Q: The target is phosphoribosylglycinamide formyltransferase from an Acidobacteriota bacterium: MSKLQKSEEREERVLAKLREICLALPGAREVRTWGHPTFQAGKKSFAVLEQYNGHLCICFKATLALQQLLIEDPRFFKSPYIGHQGWVSLIADRRPNWKEVQRLVRESHSLVSLFKPRSRMA

The starting design is a 92-residue minibinder: NNSSLGNLSPEETYRKVIEMIDEEIERVKRESGDERIIRSLSSLKEELKGYERMSPEEAIEILKKLVEKYPELEDFLEPLGMFFMFNIKEFQ

Co-folded model of the target and the binder:
Amino acid sequence: MSKLQKSEEREERVLAKLREICLALPGAREVRTWGHPTFQAGKKSFAVLEQYNGHLCICFKATLALQQLLIEDPRFFKSPYIGHQGWVSLIADRRPNWKEVQRLVRESHSLVSLFKPRSRMA
Amino acid sequence: NNSSLGNLSPEETYRKVIEMIDEEIERVKRESGDERIIRSLSSLKEELKGYERMSPEEAIEILKKLVEKYPELEDFLEPLGMFFMFNIKEFQ
């Protein structure tokens, strides 16, 4: 299996799991933004799957405070061009911690929703 | 095609951004008629005339300025930033 074929299979597996997480959220839908899988609540994006500098990345929105905390871990970095708006990129070349991704994506969805659900302690 | 290849020229990128602004102006007119937003979008369009070709570094600097200068355009500046992220690549 070629390196390109392995990369495409990894992206497909990551996308399938990201879909499961994202599309379970209220009002969520999948679109393509310039060919990139994008998950929106209403007109606002809360998660994106893309390739950046040769890395497969899961991108999501955070508060600026959470962003600053997350980027202390080298798996995360400020998303290019949109990072000052709270966007964070998680490197997903290797299998991500899906419970962590689920929590971060749920928070992103909450941040962009027109009618935010109240946070729960679970 | 494969989005990692960066398929738009700098000039095509500029034209698409202007198209996005014009579409947003029309949407705001239809939905709210908010004259402040319309004026801010028009001002944004005028400022971009100096950037008909953009390097990745220029795009970053432009977007930083635009977010600070036009906080009222948040609903538009995010899609614009994503457009830059996807189409103006090679950040080392």
């Amino acid at each position: 299996m070629s390196k390109l074929q392995k990369s495409e299979e990894r992206e497909e597996r990551v996308l399938a799991k990201l879909r499961e997480i994202c599309l379970a959220l209220p009002g969520a839908r999948e679109v393509r933004t310039w060919g990139h899988p994008t998950f929106q609540a209403g007109k606002k994006s809360f998660a994106v799957l893309e390739q950046y500098n040769g890395h497969l990345c899961i991108c999501f929105k955070a508060t600026l405070a959470l962003q600053q905390l997350l980027i202390e871990d080298p798996r995360f970095f400020k998303s290019p061009y949109i990072g000052h708006q709270g966007w964070v990129s998680l490197i997903a070349d290797r299998r991500p911690n899906w419970k962590e991704v689920q929590r971060l994506v749920r928070e992103s969805h909450s941040l962009v929703s027109l009618f935010k659900p109240r946070s729960r302690m679970a | 095609n494969n989005s990692s290849l960066g398929n738009l020229s700098p000039e095509e990128t500029y034209r698409k951004v202007i198209e996005m602004i014009d579409e947003e102006i029309e949407r705001v007119k239809r939905e709210s008629g908010d004259e402040r937003i319309i004026r801010s979008l028009s001002s944004l369009k005028e400022e971009l005339k100096g950037y008909e070709r953009m390097s990745p570094e220029e795009a970053i600097e432009i977007l930083k300025k635009l977010v600070e200068k036009y906080p009222e355009l948040e609903d538009f500046l995010e899609p614009l930033g994503m457009f830059f992220m996807f189409n103006i690549k090679e950040f080392q």

How does it sit on the target?

A: Every structure and outcome here is a prediction, with no binding experiment behind it. The binder's fourth helix supplies most of the interface. Its Met82 rests on target Ser45, Ile82 and Trp87, its Phe83 on target Trp34, and its Phe86 on target Thr33, Trp34, His36, Val48 and Glu50. Its Glu74, Asp75 and Glu78 form an acidic patch facing target Lys44 and Lys61. The third helix lies along the target loop bearing Tyr81, His84 and Gln85.

Q: Binder Ser4, in a loop, has no lasting target contact, while Ile60 in helix 3 leans on target Tyr81. Does the S4L+I60Q variant still hold onto the target as well as before?

A: Yes, and it is predicted to hold even better, making it the best design so far. Gln60 stays against target Tyr81 and adds a hydrogen bond to its backbone, while binder Lys64 settles on target His84. Leu4 makes no lasting contact. Glutamine's amide is a plausible cause, though the replacements come together.

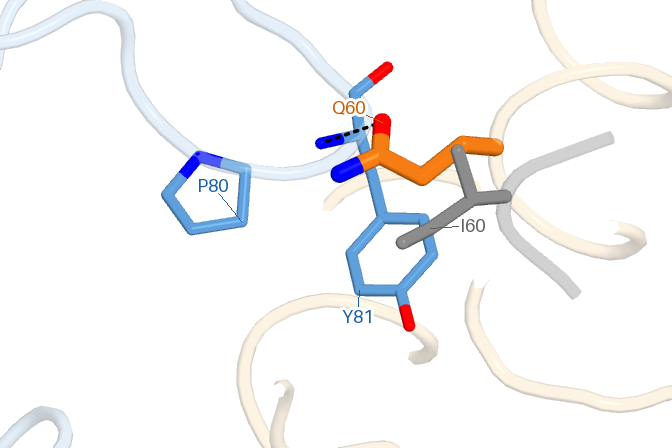
I60Q beside target Pro80 and Tyr81, with the old side chain gray, the new one orange and target residues blue. Throughout, dashed lines are the polar contacts of just the one model drawn; only those that persist from model to model count as bonds in the text.

Q: Binder Pro56 in helix 3 grazes target Tyr81, and the terminal Gln92 has no stable partner on the target. Would the binder bind better or worse after P56M+Q92S?

A: Neither, predicted binding is similar, and the pair is dropped. Met56 only brushes target Tyr52 and Tyr81, Ser92 stays free, and binder Gln60 loses its hydrogen bond. The longer side chain seems to find little to grip.

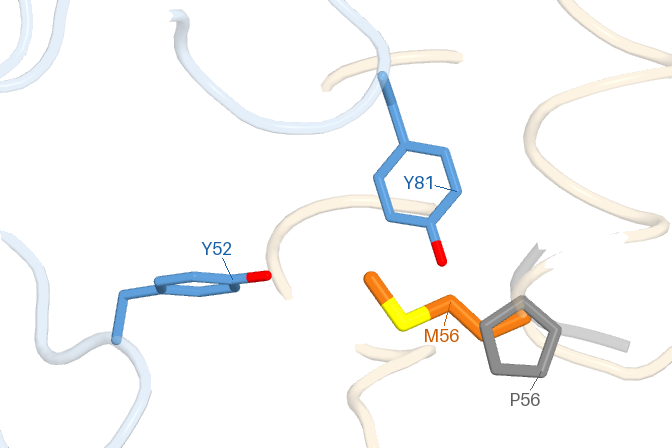
P56M near target Tyr52 and Tyr81.

Q: Binder Leu63 in helix 3 lies against target Tyr81 and His84, and Glu90 in the tail skims target Tyr52, Pro80 and Tyr81. Does L63K+E90N weaken or strengthen the association?

A: It weakens the predicted association greatly, leaving no reliable placement for the binder. Putting a charge where leucine meets two rings may be costly, but Asn90 could contribute too.

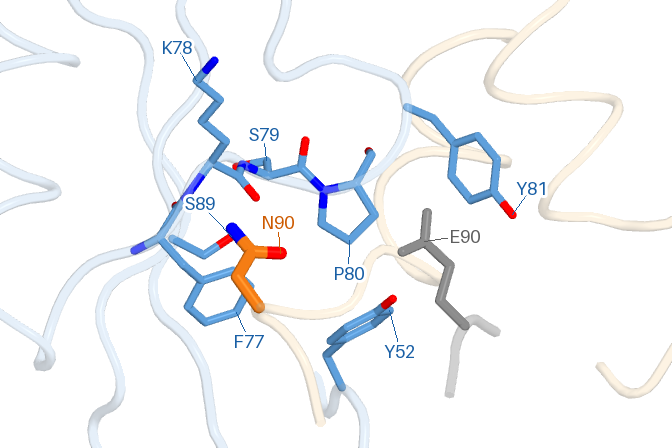
E90N overlaid on the earlier design's pose, near target Tyr52, Pro80 and Tyr81.

Q: Ile88 in the binder's tail touches target Tyr81 and bonds to it through its own backbone. True or false: relative to the best design so far, I88F would favor binding.

A: False; binding is expected to be about the same, so Ile88 stays. Phe88 touches the tyrosine without the hydrogen bond. Binder Met85 also reaches that ring and Lys89 bonds to target His36, but helix 3 loses some packing, so the changes may cancel.

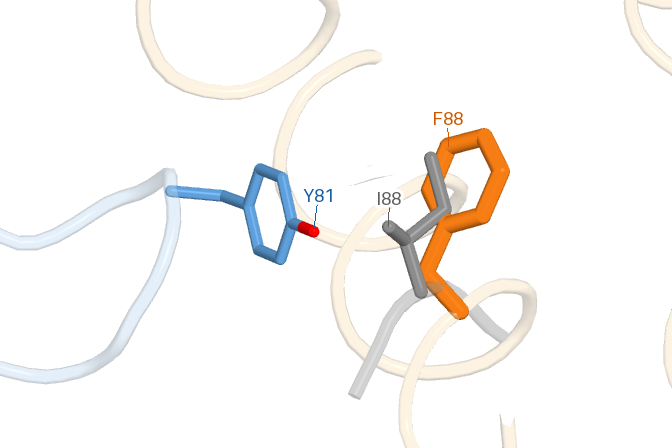
I88F beside target Tyr81.

Q: With binder Phe83 on target Trp34 and binder Ile88 on target Tyr81, does the F83N+I88M variant hold on as well as before?

A: No, it is predicted to hold far less well, and its position is uncertain. A small polar asparagine probably cannot cover tryptophan as phenylalanine does, although this design does not separate the two replacements.

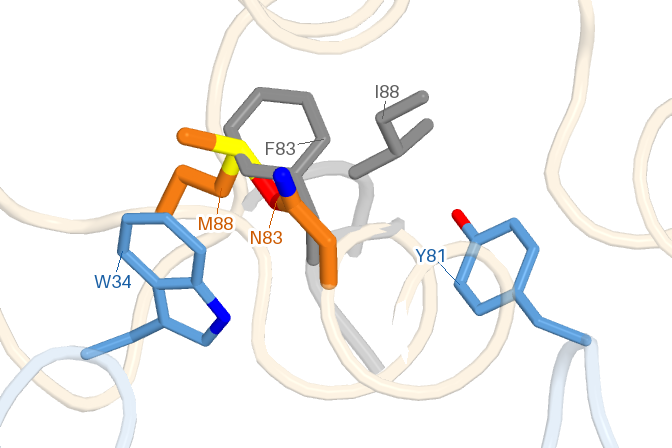
F83N+I88M with target Trp34 and Tyr81.

Q: Binder Phe84 in helix 4 presses on target Tyr81, while Gln92 remains free. Would the binder bind better or worse after F84V+Q92S?

A: Much worse, by prediction. Val84 still meets the tyrosine, joined by binder Met85, and Ser92 engages nothing. The contacts alone do not explain the drop. Since Q92S is tolerated alongside P56M, losing the large ring is the likelier cause.

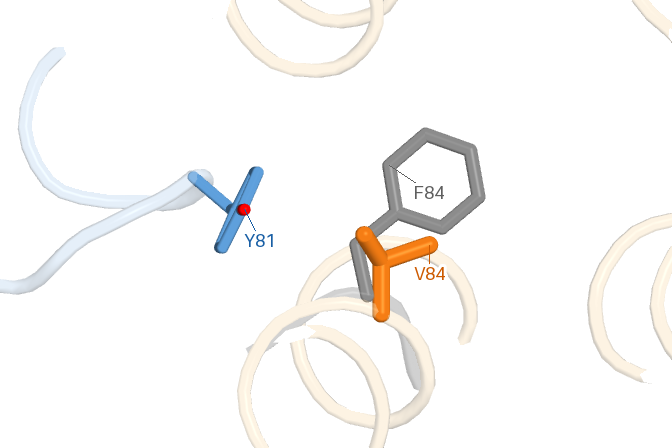
F84V beside target Tyr81.

Q: Binder Glu78 forms a salt bridge with target Lys61, and both touches and hydrogen-bonds to target Trp87. Does E78D+F84V, which also removes that ring from target Tyr81, weaken or strengthen the association?

A: It weakens it sharply in the model, with no dependable bound arrangement. Aspartate may be too short to reach those partners, but F84V is already suspect, so the effect of E78D remains unclear.

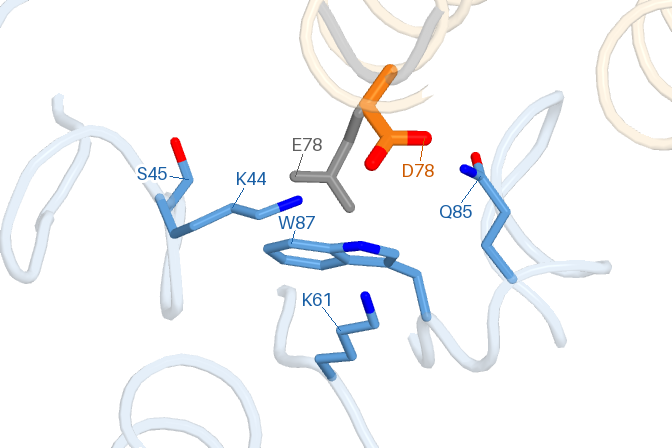
E78D overlaid on the earlier design's pose, near target Lys44, Lys61 and Trp87.

Q: True or false: F83D alone, replacing the binder ring that rests on target Trp34, would favor binding.

A: False; it is predicted to disfavor binding strongly, and no trustworthy complex emerges. Here position 83 is isolated. A carboxylate likely makes a poor neighbor for tryptophan's broad nonpolar face.

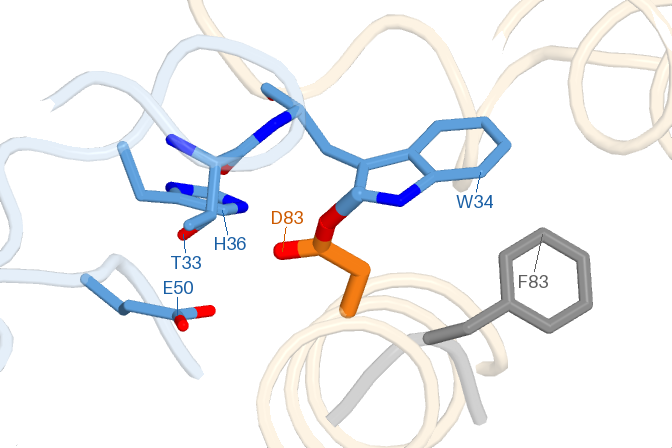
F83D near target Thr33, Trp34, His36 and Glu50.

Q: Binder Phe86 nestles among target Thr33, Trp34, His36, Val48 and Glu50, and binder Ile88 adjoins target Tyr81. Wait before touching those: binder Glu74 pairs with target Lys44, and Gly81, also in helix 4, just reaches target Tyr81 and Ile82. Does E74N+G81R hold on as well as before?

A: No, the predicted hold is far poorer, without a credible placement. Asparagine gives up a salt bridge, while arginine may crowd the target loop. Either could be responsible.

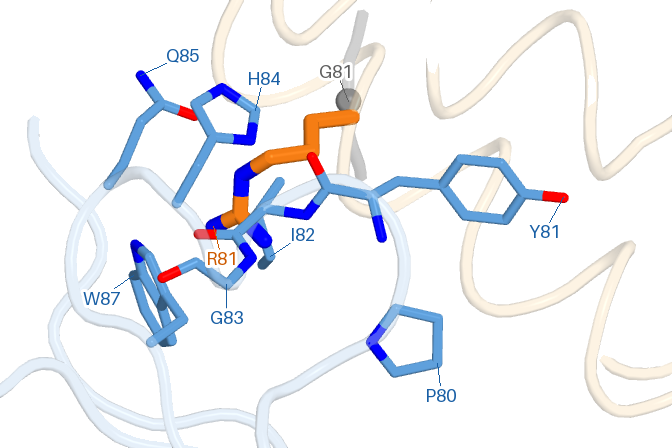
G81R overlaid on the earlier design's pose, near target Tyr81, Ile82, Gln85 and Trp87.

Q: Now for binder Phe86, in its patch around target His36, and Ile88, on target Tyr81. Would binding be better or worse after F86R+I88H?

A: Far worse, according to the prediction. Arg86 touches target His36 and makes backbone-mediated hydrogen bonds with Trp34 and Glu50, but loses most of the ring's packing. His88 meets target Tyr52 and Tyr81, bonding to the latter. Binder Gln60 loses its hydrogen bond, and Lys89 its salt bridge to target Glu50. The new polar contacts apparently cannot repay these losses.

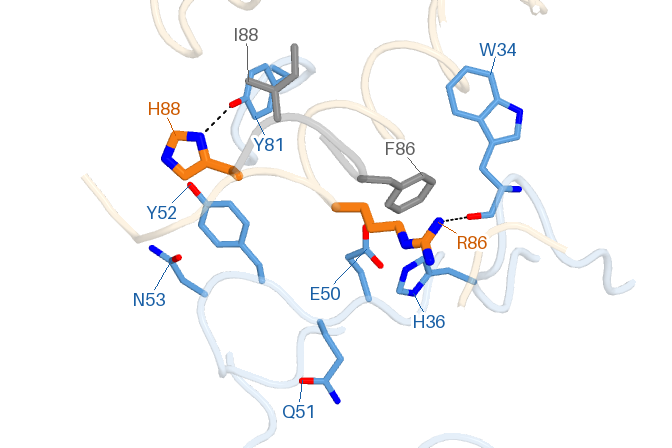
F86R+I88H among target Trp34, His36, Glu50, Tyr52 and Tyr81.

Q: Binder Pro79 in helix 4 has no persistent target contact. Added to S4L+I60Q, does P79V weaken or strengthen the association?

A: It strengthens the computed association and is carried forward. Val79 has no persistent contact either, but binder Glu31 gains a salt bridge to target Lys43, and the backbone of binder Glu74 bonds to target Gln85. Proline lacks the amide hydrogen a helix uses, so replacing it may help this one sit better.

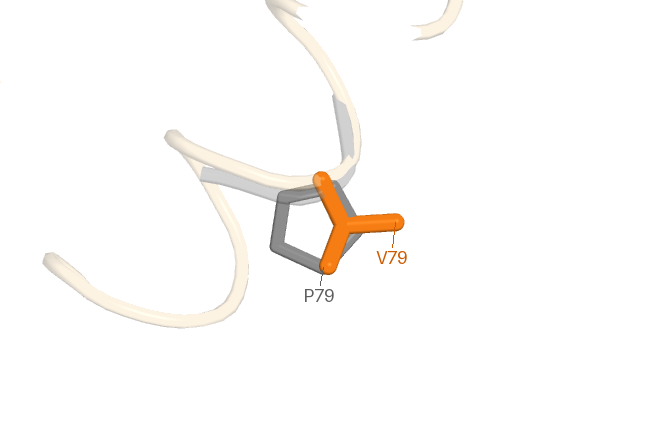
P79V, with no target residue near enough to draw.

Q: Binder Phe83 still covers target Trp34. True or false: relative to the best design so far, F83Y would favor binding.

A: False; predicted binding is essentially unaffected, and phenylalanine stays. Tyr83 covers the same tryptophan, and binder Lys89 bonds to the backbone of target Gln51. Set beside the asparagine and aspartate designs, this suggests that the ring is what matters.

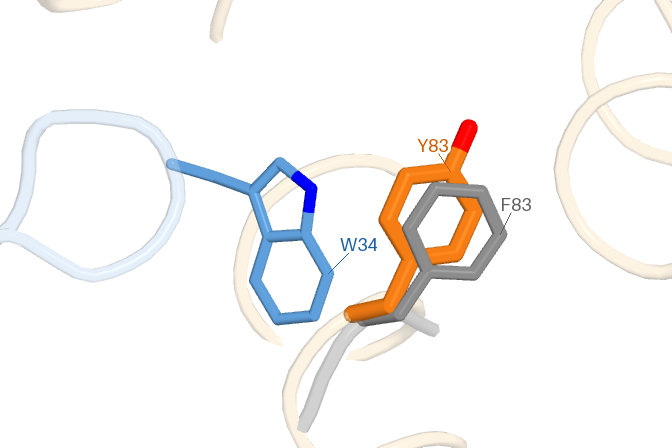
F83Y beside target Trp34.

Q: Binder Lys16 in helix 1 now only grazes target Trp34. Does the K16R variant hold on as well as before?

A: Yes, about as well in the prediction, and it is not adopted. Arg16 has no lasting contact, though binder Lys89 again bonds to target Gln51. The position appears peripheral.

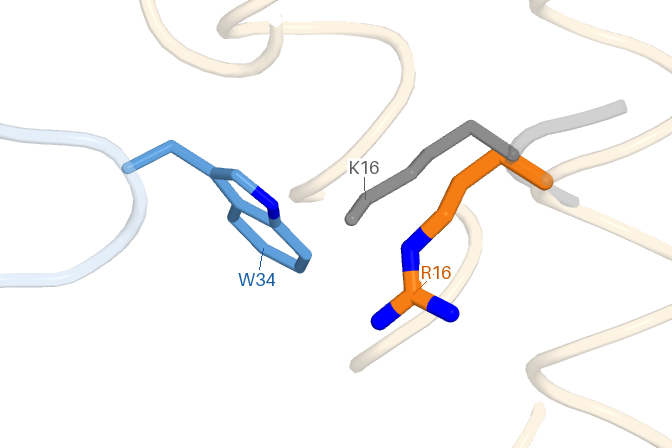
K16R near target Trp34.

Q: In helix 3, binder Gln60 touches and hydrogen-bonds to target Tyr81, and Lys64 lies on target His84. Would the binder bind better or worse after Q60V+K64N?

A: Worse, the model suggests. Val60 keeps the packing but loses the bond, and Asn64 scarcely reaches the histidine, although binder Lys89 bonds to target Gln51. Both shorter side chains plausibly loosen the grip on this loop.

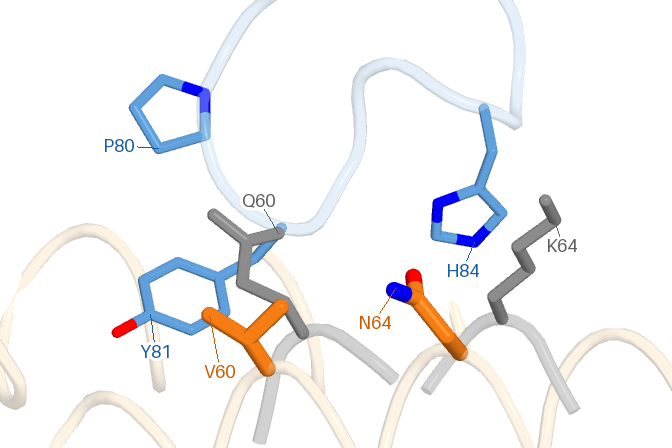
Q60V+K64N beside target Pro80, Tyr81 and His84.

Q: Binder Gly81 makes only glancing contact with target Tyr81 and Ile82. Does G81M weaken or strengthen the association?

A: It is predicted to weaken it. Met81 lies against target Tyr81, Ile82 and Gln85, and binder Glu78 reaches Ile82 too. However, binder Met85 leaves that isoleucine and Glu74 loses its bond to target Gln85. Glycine may allow a close fit that bulk disturbs, consistent with the arginine design.

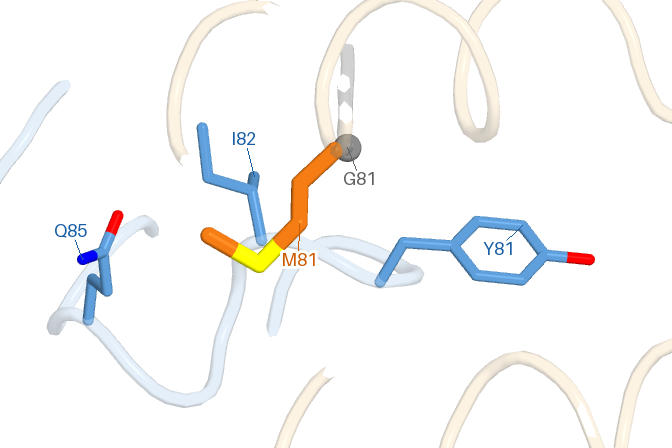
G81M among target Tyr81, Ile82 and Gln85.

Q: Binder Lys64 rests on target His84, and binder Glu78 engages target Lys61, Gln85 and Trp87. True or false: K64Y+E78Y would favor binding.

A: False; it is expected to disfavor binding heavily. Tyr64 keeps the histidine contact. Tyr78 lies on target Ser45, Ile82 and Trp87 without glutamate's salt bridge or hydrogen bond, while binder Met82 shifts from target Ser45 and Trp87 to Val48. Binder Glu74 also loses its backbone bond. Lost charge pairing and crowding are likely causes, though neither replacement is isolated.

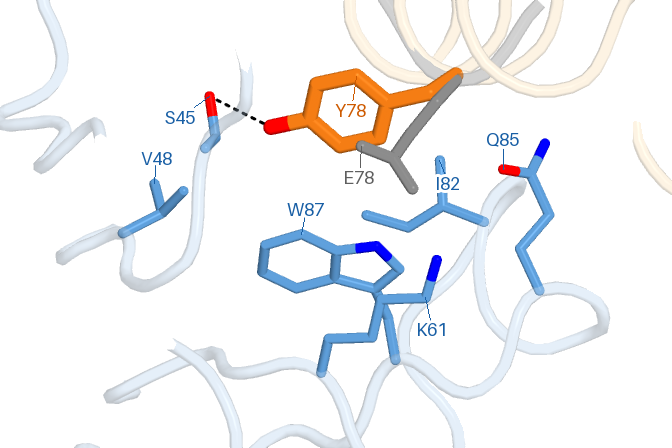
E78Y among target Ser45, Lys61, Ile82 and Trp87.

Q: Back at binder Lys16, on the fringe of target Trp34, does K16F hold on as well as before?

A: Yes, the computed hold is similar, so lysine stays. Phe16 finds no stable partner, and the bond from binder Lys89 to target Gln51 recurs. Neither charge nor a ring seems important here.

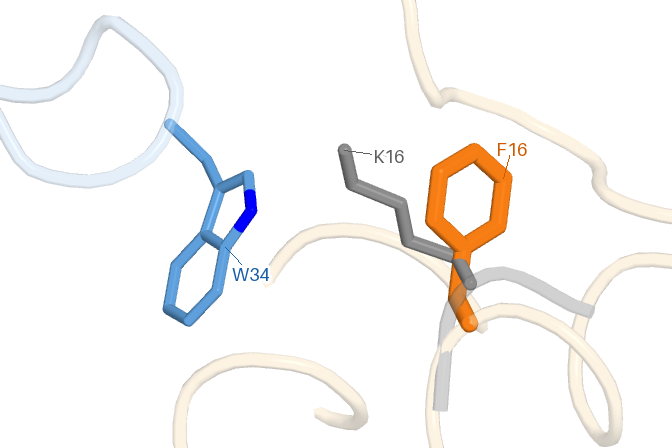
K16F near target Trp34.

Q: In the binder's tail, Ile88 touches and bonds to target Tyr81, while Glu90 skims target Tyr52. Would the binder bind better or worse after I88F+E90M?

A: Better, by prediction, and both are kept. Phe88 retains the backbone bond. Met90 lies on target Pro80 and Tyr81, and its backbone bonds to target Tyr52. Binder Pro56, Met85 and Lys89 gain contacts with target Tyr81, Tyr52 and Gln51 respectively, while binder Ala59 leaves Tyr81. Since I88F alone is neutral in an earlier design, the gain probably comes from methionine's nonpolar reach or from the combination.

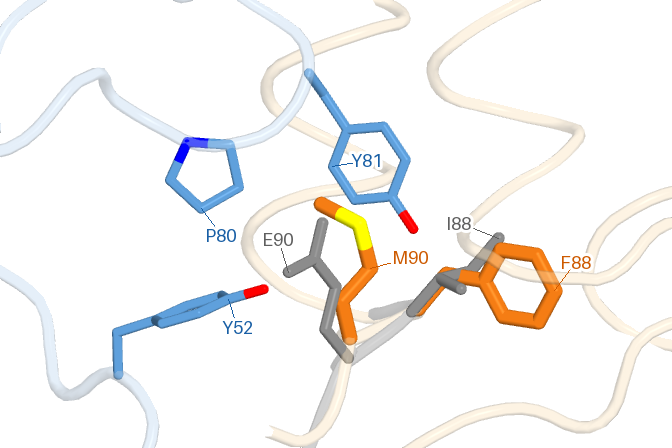
I88F+E90M beside target Tyr52, Pro80 and Tyr81.

Q: Which design is best overall?

A: The one carrying S4L+I60Q+P79V+I88F+E90M, predicted to bind far better than the start, with a confidently modelled interface: NNSLLGNLSPEETYRKVIEMIDEEIERVKRESGDERIIRSLSSLKEELKGYERMSPEEAQEILKKLVEKYPELEDFLEVLGMFFMFNFKMFQ

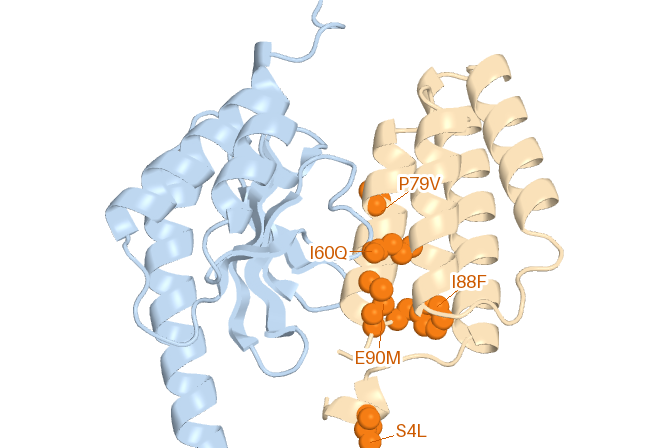
The final complex, with the target pale blue, the binder pale orange and side chains that differ from the start as orange spheres.

Q: What does this target want from a binder?

A: The predictions favor a nonpolar face on binder helix 4, with Met82, Met85, an aromatic ring at 83 for target Trp34, and probably phenylalanines at 84 and 86. Beside it, they favor acidic side chains facing the target's lysines, notably binder Glu78, along with glycine at 81 and valine over proline at 79.

Around the target's Tyr81 loop, the favored designs offer a hydrogen bond from Gln60 and packing from Leu63, Lys64 and Met90. Binder position 16 is tolerant. The predictions argue against aspartate at 83 and bulk at 81 and, less directly, against charge at 63 or 86, a smaller side chain at 84, or replacing Glu78.